# Nanobody design against a Mucilaginibacter antibiotic biosynthesis monooxygenase

Target sequence: MSISVVASLECRRDAGNVLSAELRKLVIASQKEDGCINCQVYQSQDQPSHFFIEEEWADDAMLKKHRQTRHYKYFTHILPALLNHPADVKVHKRLN

Starting nanobody, numbered sequentially along the chain: QVQLVESGGGLVQPGGSLRLSCAASRSISSFSIVGWYRQAPGKERESVASHLRGVPPKYADSVKGRFTISRDNAKNTVYLQMNSLKPEDTAVYYCTTINLRRGEGSWGQGTQVTVSS

Folding the sequences together gives this model.
């Protein structure tokens, strides 16, 4: 059963170009992983400081492996400088 | 590649001040994030202060207004000025730098800060 993850990110003033570039790097690396069904990033049109990551992983084991990768750890390491608050990460079970 | 060495930790009474220094073995790129993390016994390591040039410094809510991150590029050194220290600030403090062009981060060995009467 696949696992869906939605992460909400509130970017600090003047960090948007860096966060956007780093999000694109994260997506490219994540899409190459075994078990990655989908990985997309978005910027809110109404609130441009708000970004979202949508992911789908084949199972919980694949999500756990993703979180051990160098690119994931690097990404989480840069976030305190770029975000107003810690990322809000929600894990979901897909219903359809 | 970059070696980081922290200093300036120690024992201080509540209300006191300390200045932590982090010496880098080579120049810190303008494309680098600098930061300070801390880890108290039995706690997870947490970000205390972070700075990317061109973006205002970010502080944990628990230290905002009391701690100040800065850097001196000529000396390849990052600082954390800690004022109005509280027992809750007791932790090992780690310096970090993250080179955004290379996608690489480095950590120091840590320096102990103890706030106790």
């Amino acid at each position: 059963m696949s696992i869906s993850v939605v992460a909400s990110l509130e970017c600090r003033r003047d960090a948007g170009n860096v966060l956007s570039a780093e999000l694109r790097k994260l997506v490219i690396a994540s899409q190459k992983e075994d078990g990655c069904i989908n990985c997309q990033v978005y910027q809110s049109q109404d609130q441009p400081s708000h970004f979202f990551i949508e992911e789908e992983w084949a199972d919980d084991a694949m999500l756990k492996k993703h979180r051990q990768t160098r690119h994931y750890k690097y990404f989480t390491h840069i976030l305190p400088a770029l975000l107003n608050h810690p990322a809000d990460v929600k894990v979901h079970k897909r219903l359809n | 590649q970059v070696q980081l060495v922290e200093s300036g930790g120690g024992l201080v009474q509540p209300g006191g001040s300390l200045r932590l220094s982090c010496a880098a073995s080579r120049s810190i790129s303008s494309f680098s994030i600098v930061g300070w993390y801390r880890q108290a016994p039995g706690k997870e390591r947490e970000s205390v202060a972070s700075h990317l040039r061109g973006v205002p410094p970010k502080y944990a809510d628990s230290v905002k207004g009391r701690f100040t991150i800065s850097r001196d590029n000529a000396k390849n050194t990052v600082y954390l000025q800690m004022n109005s220290l509280k027992p809750e600030d007791t932790a090992v403090y780690y310096c970090t730098t993250i080179n955004l062009r290379r996608g690489e981060g480095s950590w120091g060995q840590g320096t102990q800060v103890t706030v106790s009467s």

All structures and binding effects described here are computed, and none has been measured.

Trial 1. Three nanobody residues change: histidine 51 to isoleucine in CDR2, and isoleucine 98 to histidine and leucine 100 to tyrosine in CDR3. His51 grazes the target's Ala81, Ile98 packs against its helical residues Tyr74, His77 and Ile78, and the Leu100 backbone hydrogen-bonds to its Lys25. The combination is predicted to weaken binding greatly, so the starting nanobody remains the working design. Tyr100 keeps the hydrogen bond and reaches the target's Val18, but Ile51 has no stable contact and His98 retains only Ile78. Poorer nonpolar packing at 98 may contribute.

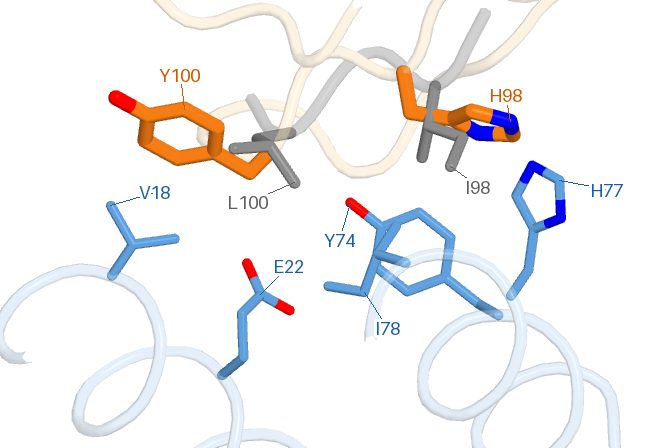
Isoleucine 98 to histidine and leucine 100 to tyrosine, with old side chains gray, new ones orange, and target Val18, Tyr74, His77 and Ile78 blue. Throughout, dashed lines are the polar contacts of just the one model drawn; the text follows the consensus of the predictions, so the two can differ.

Trial 2. Isoleucine 98 changes to leucine, which moves the branch in the side chain lying against the target's Tyr74, His77 and Ile78. The variant is predicted to bind much worse and is dropped. Leu98 touches the same three residues, while nanobody Leu100 gains target Ile78 and nanobody Val55 loses target Ala15. These contacts do not explain so large a loss, though side-chain shape may matter.

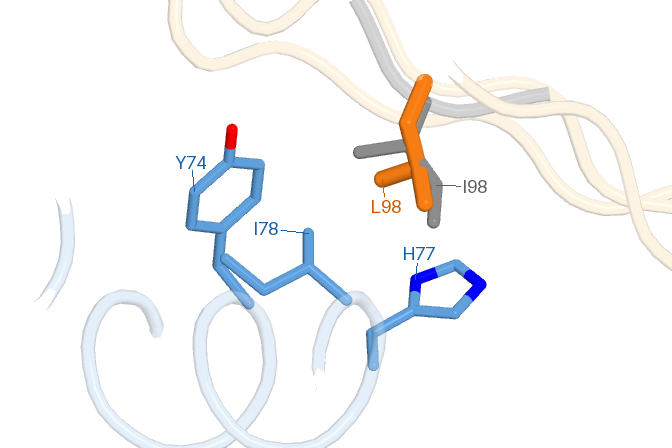
Isoleucine 98 to leucine beside target Tyr74, His77 and Ile78.

Trial 3. The change is leucine 100 to proline, where the nanobody backbone bonds to the target's Lys25. Predicted binding weakens sharply, and Leu100 stays. No reliable bound arrangement emerges, possibly because the proline ring restricts the backbone and distorts CDR3.

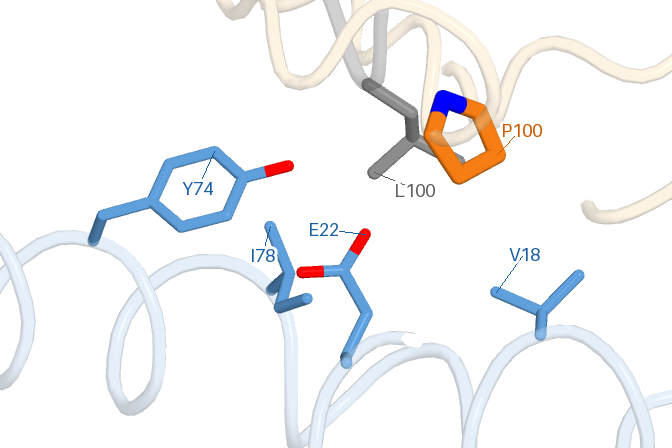
Leucine 100 to proline near target Val18, Glu22, Tyr74 and Ile78.

Trial 4. This trial combines leucine 52 to tyrosine, isoleucine 98 to methionine and asparagine 99 to serine. Leu52, in CDR2, rests on the target's Val18, Ile98 covers its Tyr74, His77 and Ile78, and Asn99 just brushes its Tyr74. The result is far inferior by the score and is discarded. Its placement is uncertain, perhaps because two branched packing residues give way to differently shaped ones.

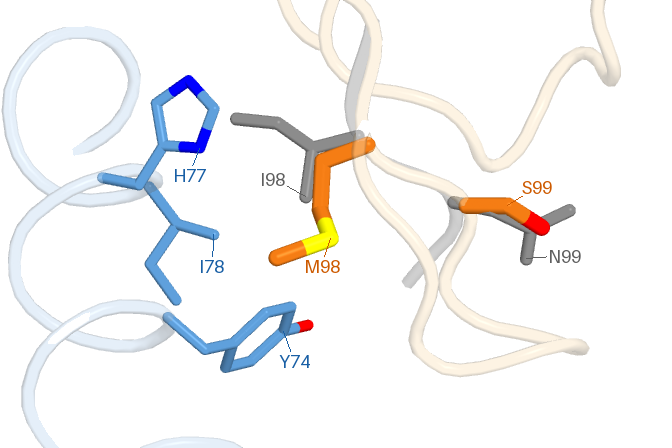
Isoleucine 98 to methionine and asparagine 99 to serine, overlaid on the earlier pose near target Tyr74, His77 and Ile78.

Trial 5. Isoleucine 33 to leucine accompanies isoleucine 98 to leucine and glutamate 104 to proline. Ile33, in CDR1, meets the target's Ile78 and Ala81, Ile98 also lies against Ile78, and Glu104 skims the target's Arg70 and Tyr74. The set is predicted to bind much worse and is not kept. The complex is unresolved, and since Leu98 alone already fares badly, little can be inferred about the other two changes.

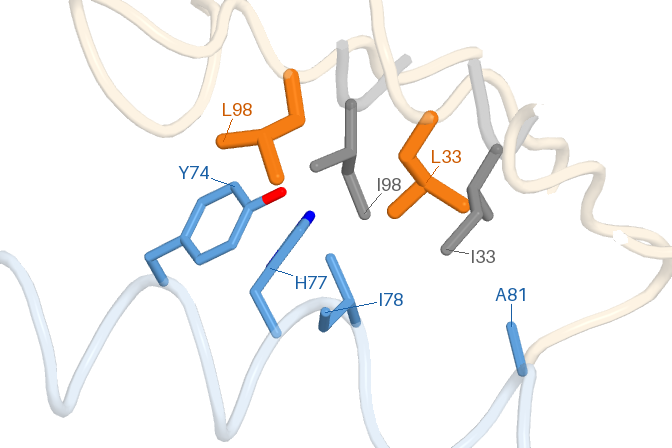
Isoleucines 33 and 98 to leucine near target Tyr74, His77, Ile78 and Ala81.

Trial 6. The changes are glycine 54 to arginine, glycine 103 to valine and glycine 105 to histidine. Gly54 lightly touches the target's Asp14, Gly103 lightly touches its Tyr74, and Gly105 has no lasting contact. Together they are predicted to weaken binding severely, and the glycines stay. The binding position becomes unclear. Large side chains may crowd these loops or rule out bends that glycine allows.

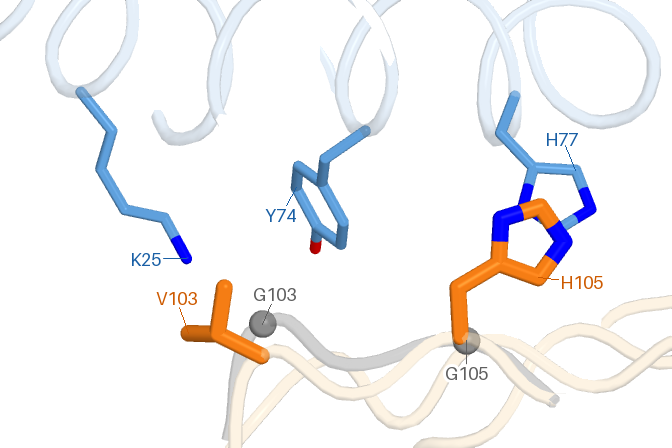
Glycine 103 to valine and glycine 105 to histidine, overlaid on the earlier pose near target Lys25, Tyr74 and His77.

Trial 7. Glycine 54 changes to glutamine, and isoleucine 98 and asparagine 99 both change to serine. Gly54 and Asn99 have marginal contact with the target's Asp14 and Tyr74, respectively, while Ile98 packs on its Tyr74, His77 and Ile78. By the score, the variant is far inferior and is set aside. It has no dependable pose, plausibly in part because small, polar serine cannot cover the surface that Ile98 does.

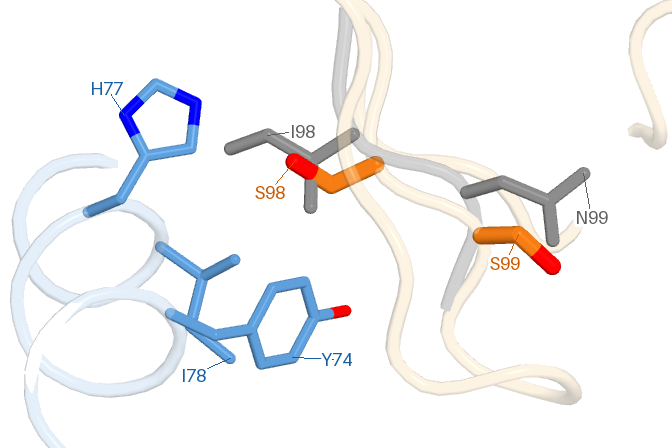
Isoleucine 98 and asparagine 99 to serine near target Tyr74, His77 and Ile78.

Trial 8. Leucine 52 to aspartate comes with glycine 103 to serine and glycine 105 to phenylalanine. Leu52 contacts the target's Val18, Gly103 grazes its Tyr74, and Gly105 has no regular partner. Predicted binding is much worse, leaving the working design unchanged. The model cannot place the variant with confidence. A charge beside nonpolar Val18 or a bulky ring at 105 could be responsible.

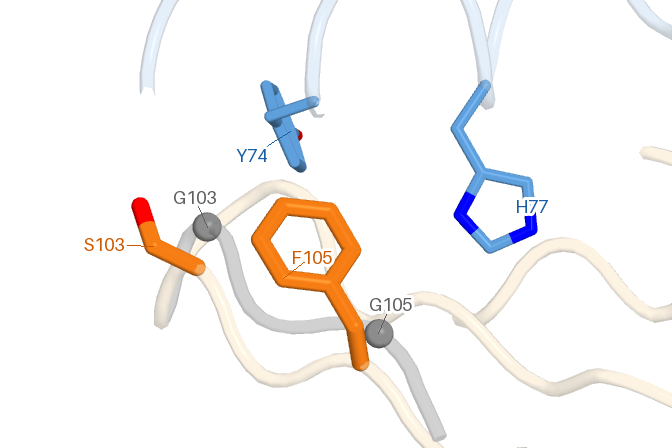
Glycine 103 to serine and glycine 105 to phenylalanine, overlaid on the earlier pose near target Tyr74 and His77.

Trial 9. This trial changes isoleucine 33 to tryptophan, leucine 52 to arginine and glycine 103 to aspartate. Ile33 sits against the target's Ile78 and Ala81, Leu52 against its Val18, and Gly103 at the edge of its Tyr74. The three are predicted to weaken binding greatly and are dropped. No trustworthy complex results. Tryptophan may be too large for its site, and arginine brings charge to a nonpolar contact.

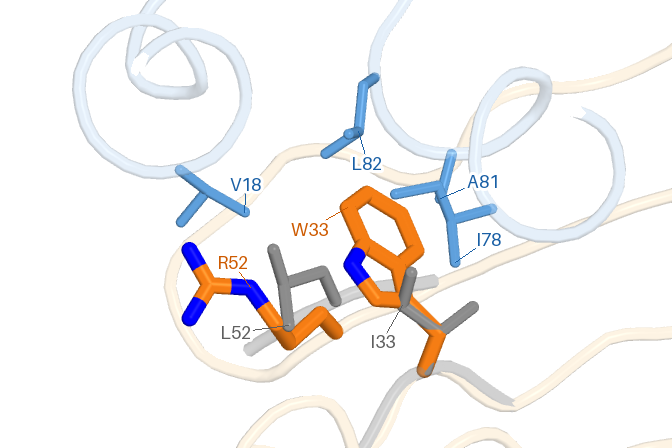
Isoleucine 33 to tryptophan and leucine 52 to arginine, overlaid on the earlier pose near target Val18, Ile78, Ala81 and Leu82.

Trial 10. The changes are serine 50 to aspartate, threonine 96 to isoleucine and leucine 100 to methionine. Ser50 lies against the target's Pro80 and Ala81, Thr96 hydrogen-bonds to its His77, and the Leu100 backbone bonds to its Lys25. The variant is far inferior by the score and is not retained. Its pose is uncertain. Isoleucine lacks threonine's hydrogen-bonding hydroxyl, and aspartate puts a charge by two nonpolar residues, so either may contribute.

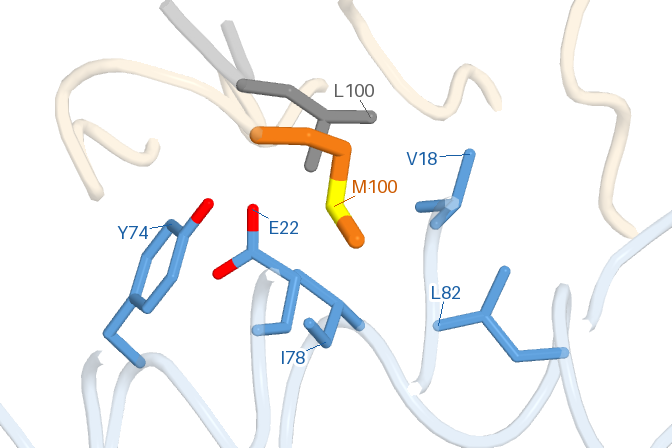
Leucine 100 to methionine, overlaid on the earlier pose near target Val18, Glu22, Tyr74, Ile78 and Leu82.

Trial 11. Lysine 58 changes to arginine in CDR2. The lysine packs against the target's Pro80 and its loop residues Arg12 and Asn84. This change is predicted to strengthen binding, and the variant becomes the working design. Arg58 keeps Arg12 and Pro80 and trades Asn84 for the target's His85. Both side chains are positive, so the gain probably reflects arginine's longer reach and broad, flat tip.

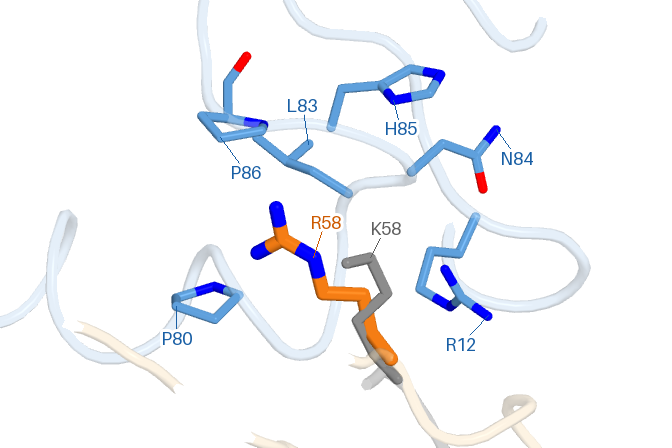
Lysine 58 to arginine among target Arg12, Pro80, Leu83, Asn84 and His85.

Trial 12. Proline 56 to isoleucine and proline 57 to serine join glycine 103 to lysine. Both prolines hydrogen-bond through their backbones to the target's Arg12, and Gly103 brushes its Tyr74. The variant is predicted to bind much worse and is discarded. It lacks a convincing bound position. The rigid prolines may hold CDR2 in shape for Arg12, though Lys103 could also be at fault.

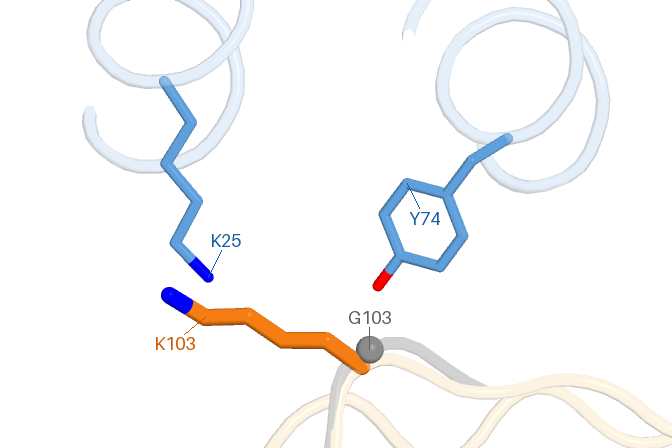
Glycine 103 to lysine, overlaid on the earlier pose near target Lys25 and Tyr74.

Trial 13. Serine 50 changes to glycine, and valine 55 and isoleucine 98 both change to threonine. Ser50 touches the target's Pro80 and Ala81, Val55 its Arg12, Asp14 and Ala15, and Ile98 its Tyr74, His77 and Ile78. By the score the result is inferior, and it is not kept. Gly50 only grazes Ala81, Thr55 hydrogen-bonds to Arg12 but loses Ala15, and Thr98 loses His77. Nanobody Leu52 picks up the target's Ala15 and Leu82, but the gains apparently do not offset the lost packing.

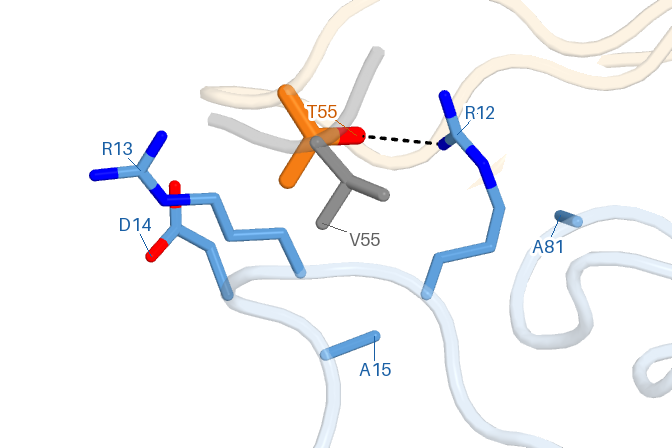
Valine 55 to threonine beside target Arg12, Asp14 and Ala15.

Trial 14. The changes are isoleucine 33 to threonine, valine 55 to serine and isoleucine 98 to histidine. The two isoleucines share the target's Ile78, while Val55 covers its Arg12, Asp14 and Ala15. Predicted binding weakens greatly, and all three are dropped. The complex is poorly defined, probably because three nonpolar contacts turn polar at once.

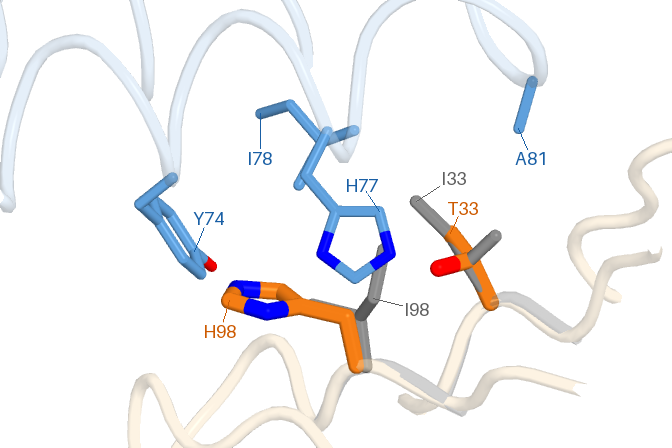
Isoleucine 33 to threonine and isoleucine 98 to histidine near target Tyr74, His77, Ile78 and Ala81.

Trial 15. Asparagine 99, which has only a glancing contact with the target's Tyr74, changes to aspartate. Predicted binding is about the same, and the working design keeps Asn99. Asp99 touches Tyr74 just as lightly, suggesting that the position is peripheral enough to tolerate the charge.

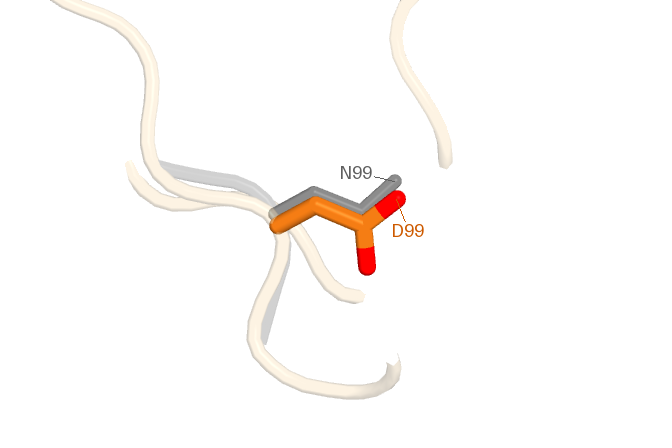
Asparagine 99 to aspartate, with no target residue close enough to draw.

Trial 16. Leucine 52 to tyrosine and isoleucine 98 to leucine are combined with arginine 58 back to lysine. Leu52 contacts the target's Val18, Ile98 its Tyr74, His77 and Ile78, and Arg58 its Arg12, Pro80 and His85. The variant is predicted to bind far worse and is set aside. No clear pose emerges. Leu98 and Lys58 are each the poorer option in single comparisons, so the effect of Tyr52 remains unknown.

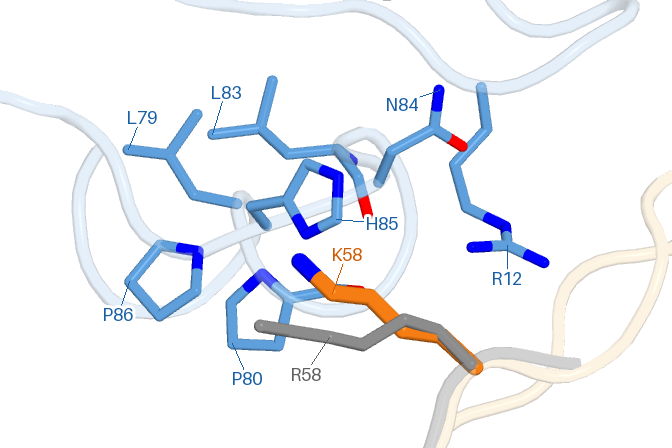
Arginine 58 to lysine, overlaid on the earlier pose near target Arg12, Pro80, Asn84 and His85.

Trial 17. Isoleucine 98, packed against the target's Tyr74, His77 and Ile78, changes to proline. This is predicted to weaken binding drastically, and Ile98 stays. The nanobody cannot be placed reliably. Proline likely both shortens the side chain's reach and disturbs the CDR3 backbone.

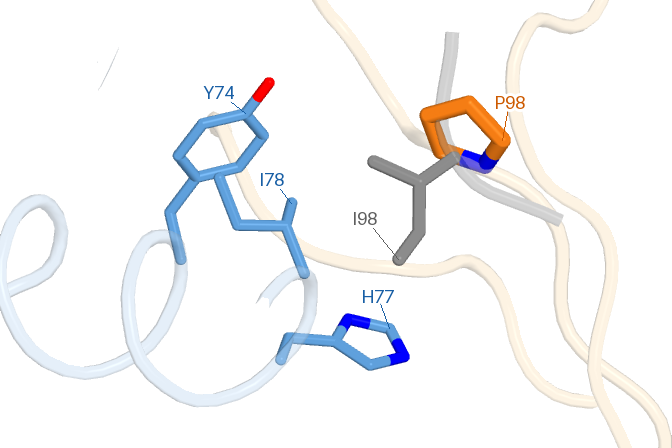
Isoleucine 98 to proline, overlaid on the earlier pose near target Tyr74, His77 and Ile78.

Trial 18. This trial combines serine 32 to aspartate, valine 55 to leucine and glycine 103 to serine. Ser32, in CDR1, has no stable target contact, Val55 meets the target's Arg12, Asp14 and Ala15, and Gly103 skims its Tyr74. The variant is superior by the score and becomes the working design. Asp32 still has no partner, Leu55 keeps all three of valine's, and Ser103 packs against Tyr74. Nanobody Leu100 gains packing on target Ile78 and regains its backbone bond to Lys25. Meanwhile, nanobody Ser50 loses target Pro80, Leu52 loses Val18, and Pro57 loses its bond to Arg12. Closer CDR3 packing and a fuller side chain at 55 may explain the gain, but no change is isolated.

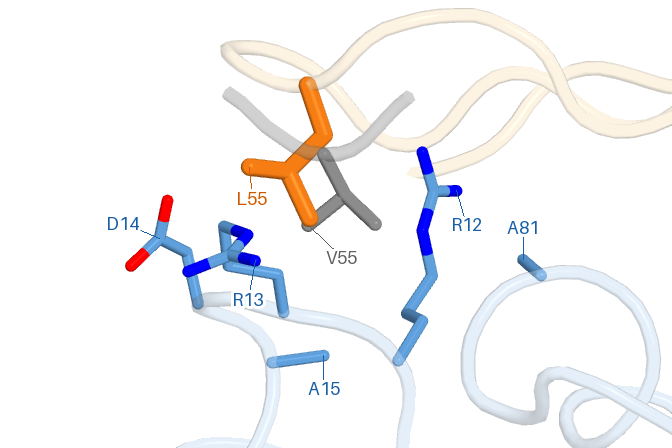
Valine 55 to leucine beside target Arg12, Asp14 and Ala15.

Trial 19. The changes are serine 50 to glycine, leucine 55 to methionine and leucine 100 to isoleucine. Ser50 contacts the target's Ala81, Leu55 its Arg12, Asp14 and Ala15, and Leu100 its Ile78 and Lys25. The variant is predicted to bind much worse and is dropped. Gly50 scarcely reaches Ala81, Met55 loses Ala15, and Ile100 keeps the Lys25 bond but loses Ile78. Nanobody Thr96 also loses its bond to target His77, so several small losses probably add up.

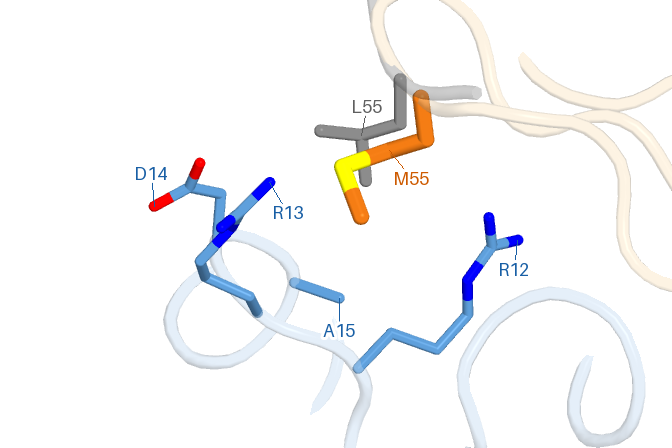
Leucine 55 to methionine beside target Arg12, Asp14 and Ala15.

The best design is that of trial 18, carrying Asp32, Leu55, Arg58 and Ser103. It has a confidently modelled interface and is predicted to bind far better than the starting nanobody.

Final sequence: QVQLVESGGGLVQPGGSLRLSCAASRSISSFDIVGWYRQAPGKERESVASHLRGLPPRYADSVKGRFTISRDNAKNTVYLQMNSLKPEDTAVYYCTTINLRRSEGSWGQGTQVTVSS

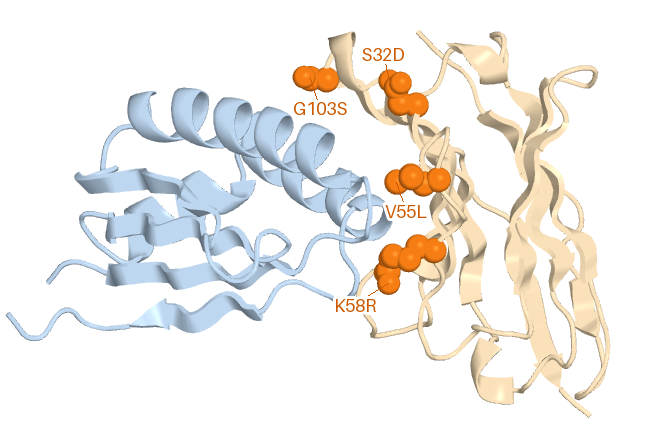
The final complex, with the target pale blue, the nanobody pale orange, and side chains that differ from the start as orange spheres.

The predictions favor close packing on the target's helical surface from Tyr74 to Ala81. Nanobody Ile98 is central, and even leucine substitutes poorly. Ile33 and Leu100 add nonpolar cover for target Ile78, while the small serines at 47, 50 and 103 fit against target Pro80, Ala81 and Tyr74, respectively. The target's His77 takes a hydrogen bond from nanobody Thr96, a backbone hydrogen bond from framework Tyr37, and packing from Tyr37 and Trp107.

Around the target's loops, the predictions favor nanobody Leu55 against Arg12, Asp14 and Ala15, and arginine over lysine at 58, which in the final model hydrogen-bonds to the backbone of target Leu83. The backbone bonds from nanobody Pro56 to target Arg12 and from Leu100 to target Lys25 appear worth preserving.

The predictions disfavor proline at nanobody positions 98 and 100. On weaker evidence from combined changes, they also disfavor polar replacements at 33, 55 and 98, charged or aromatic residues at 52, glycine at 50, loss of the prolines at 56 and 57, and large side chains at 54, 103 and 105.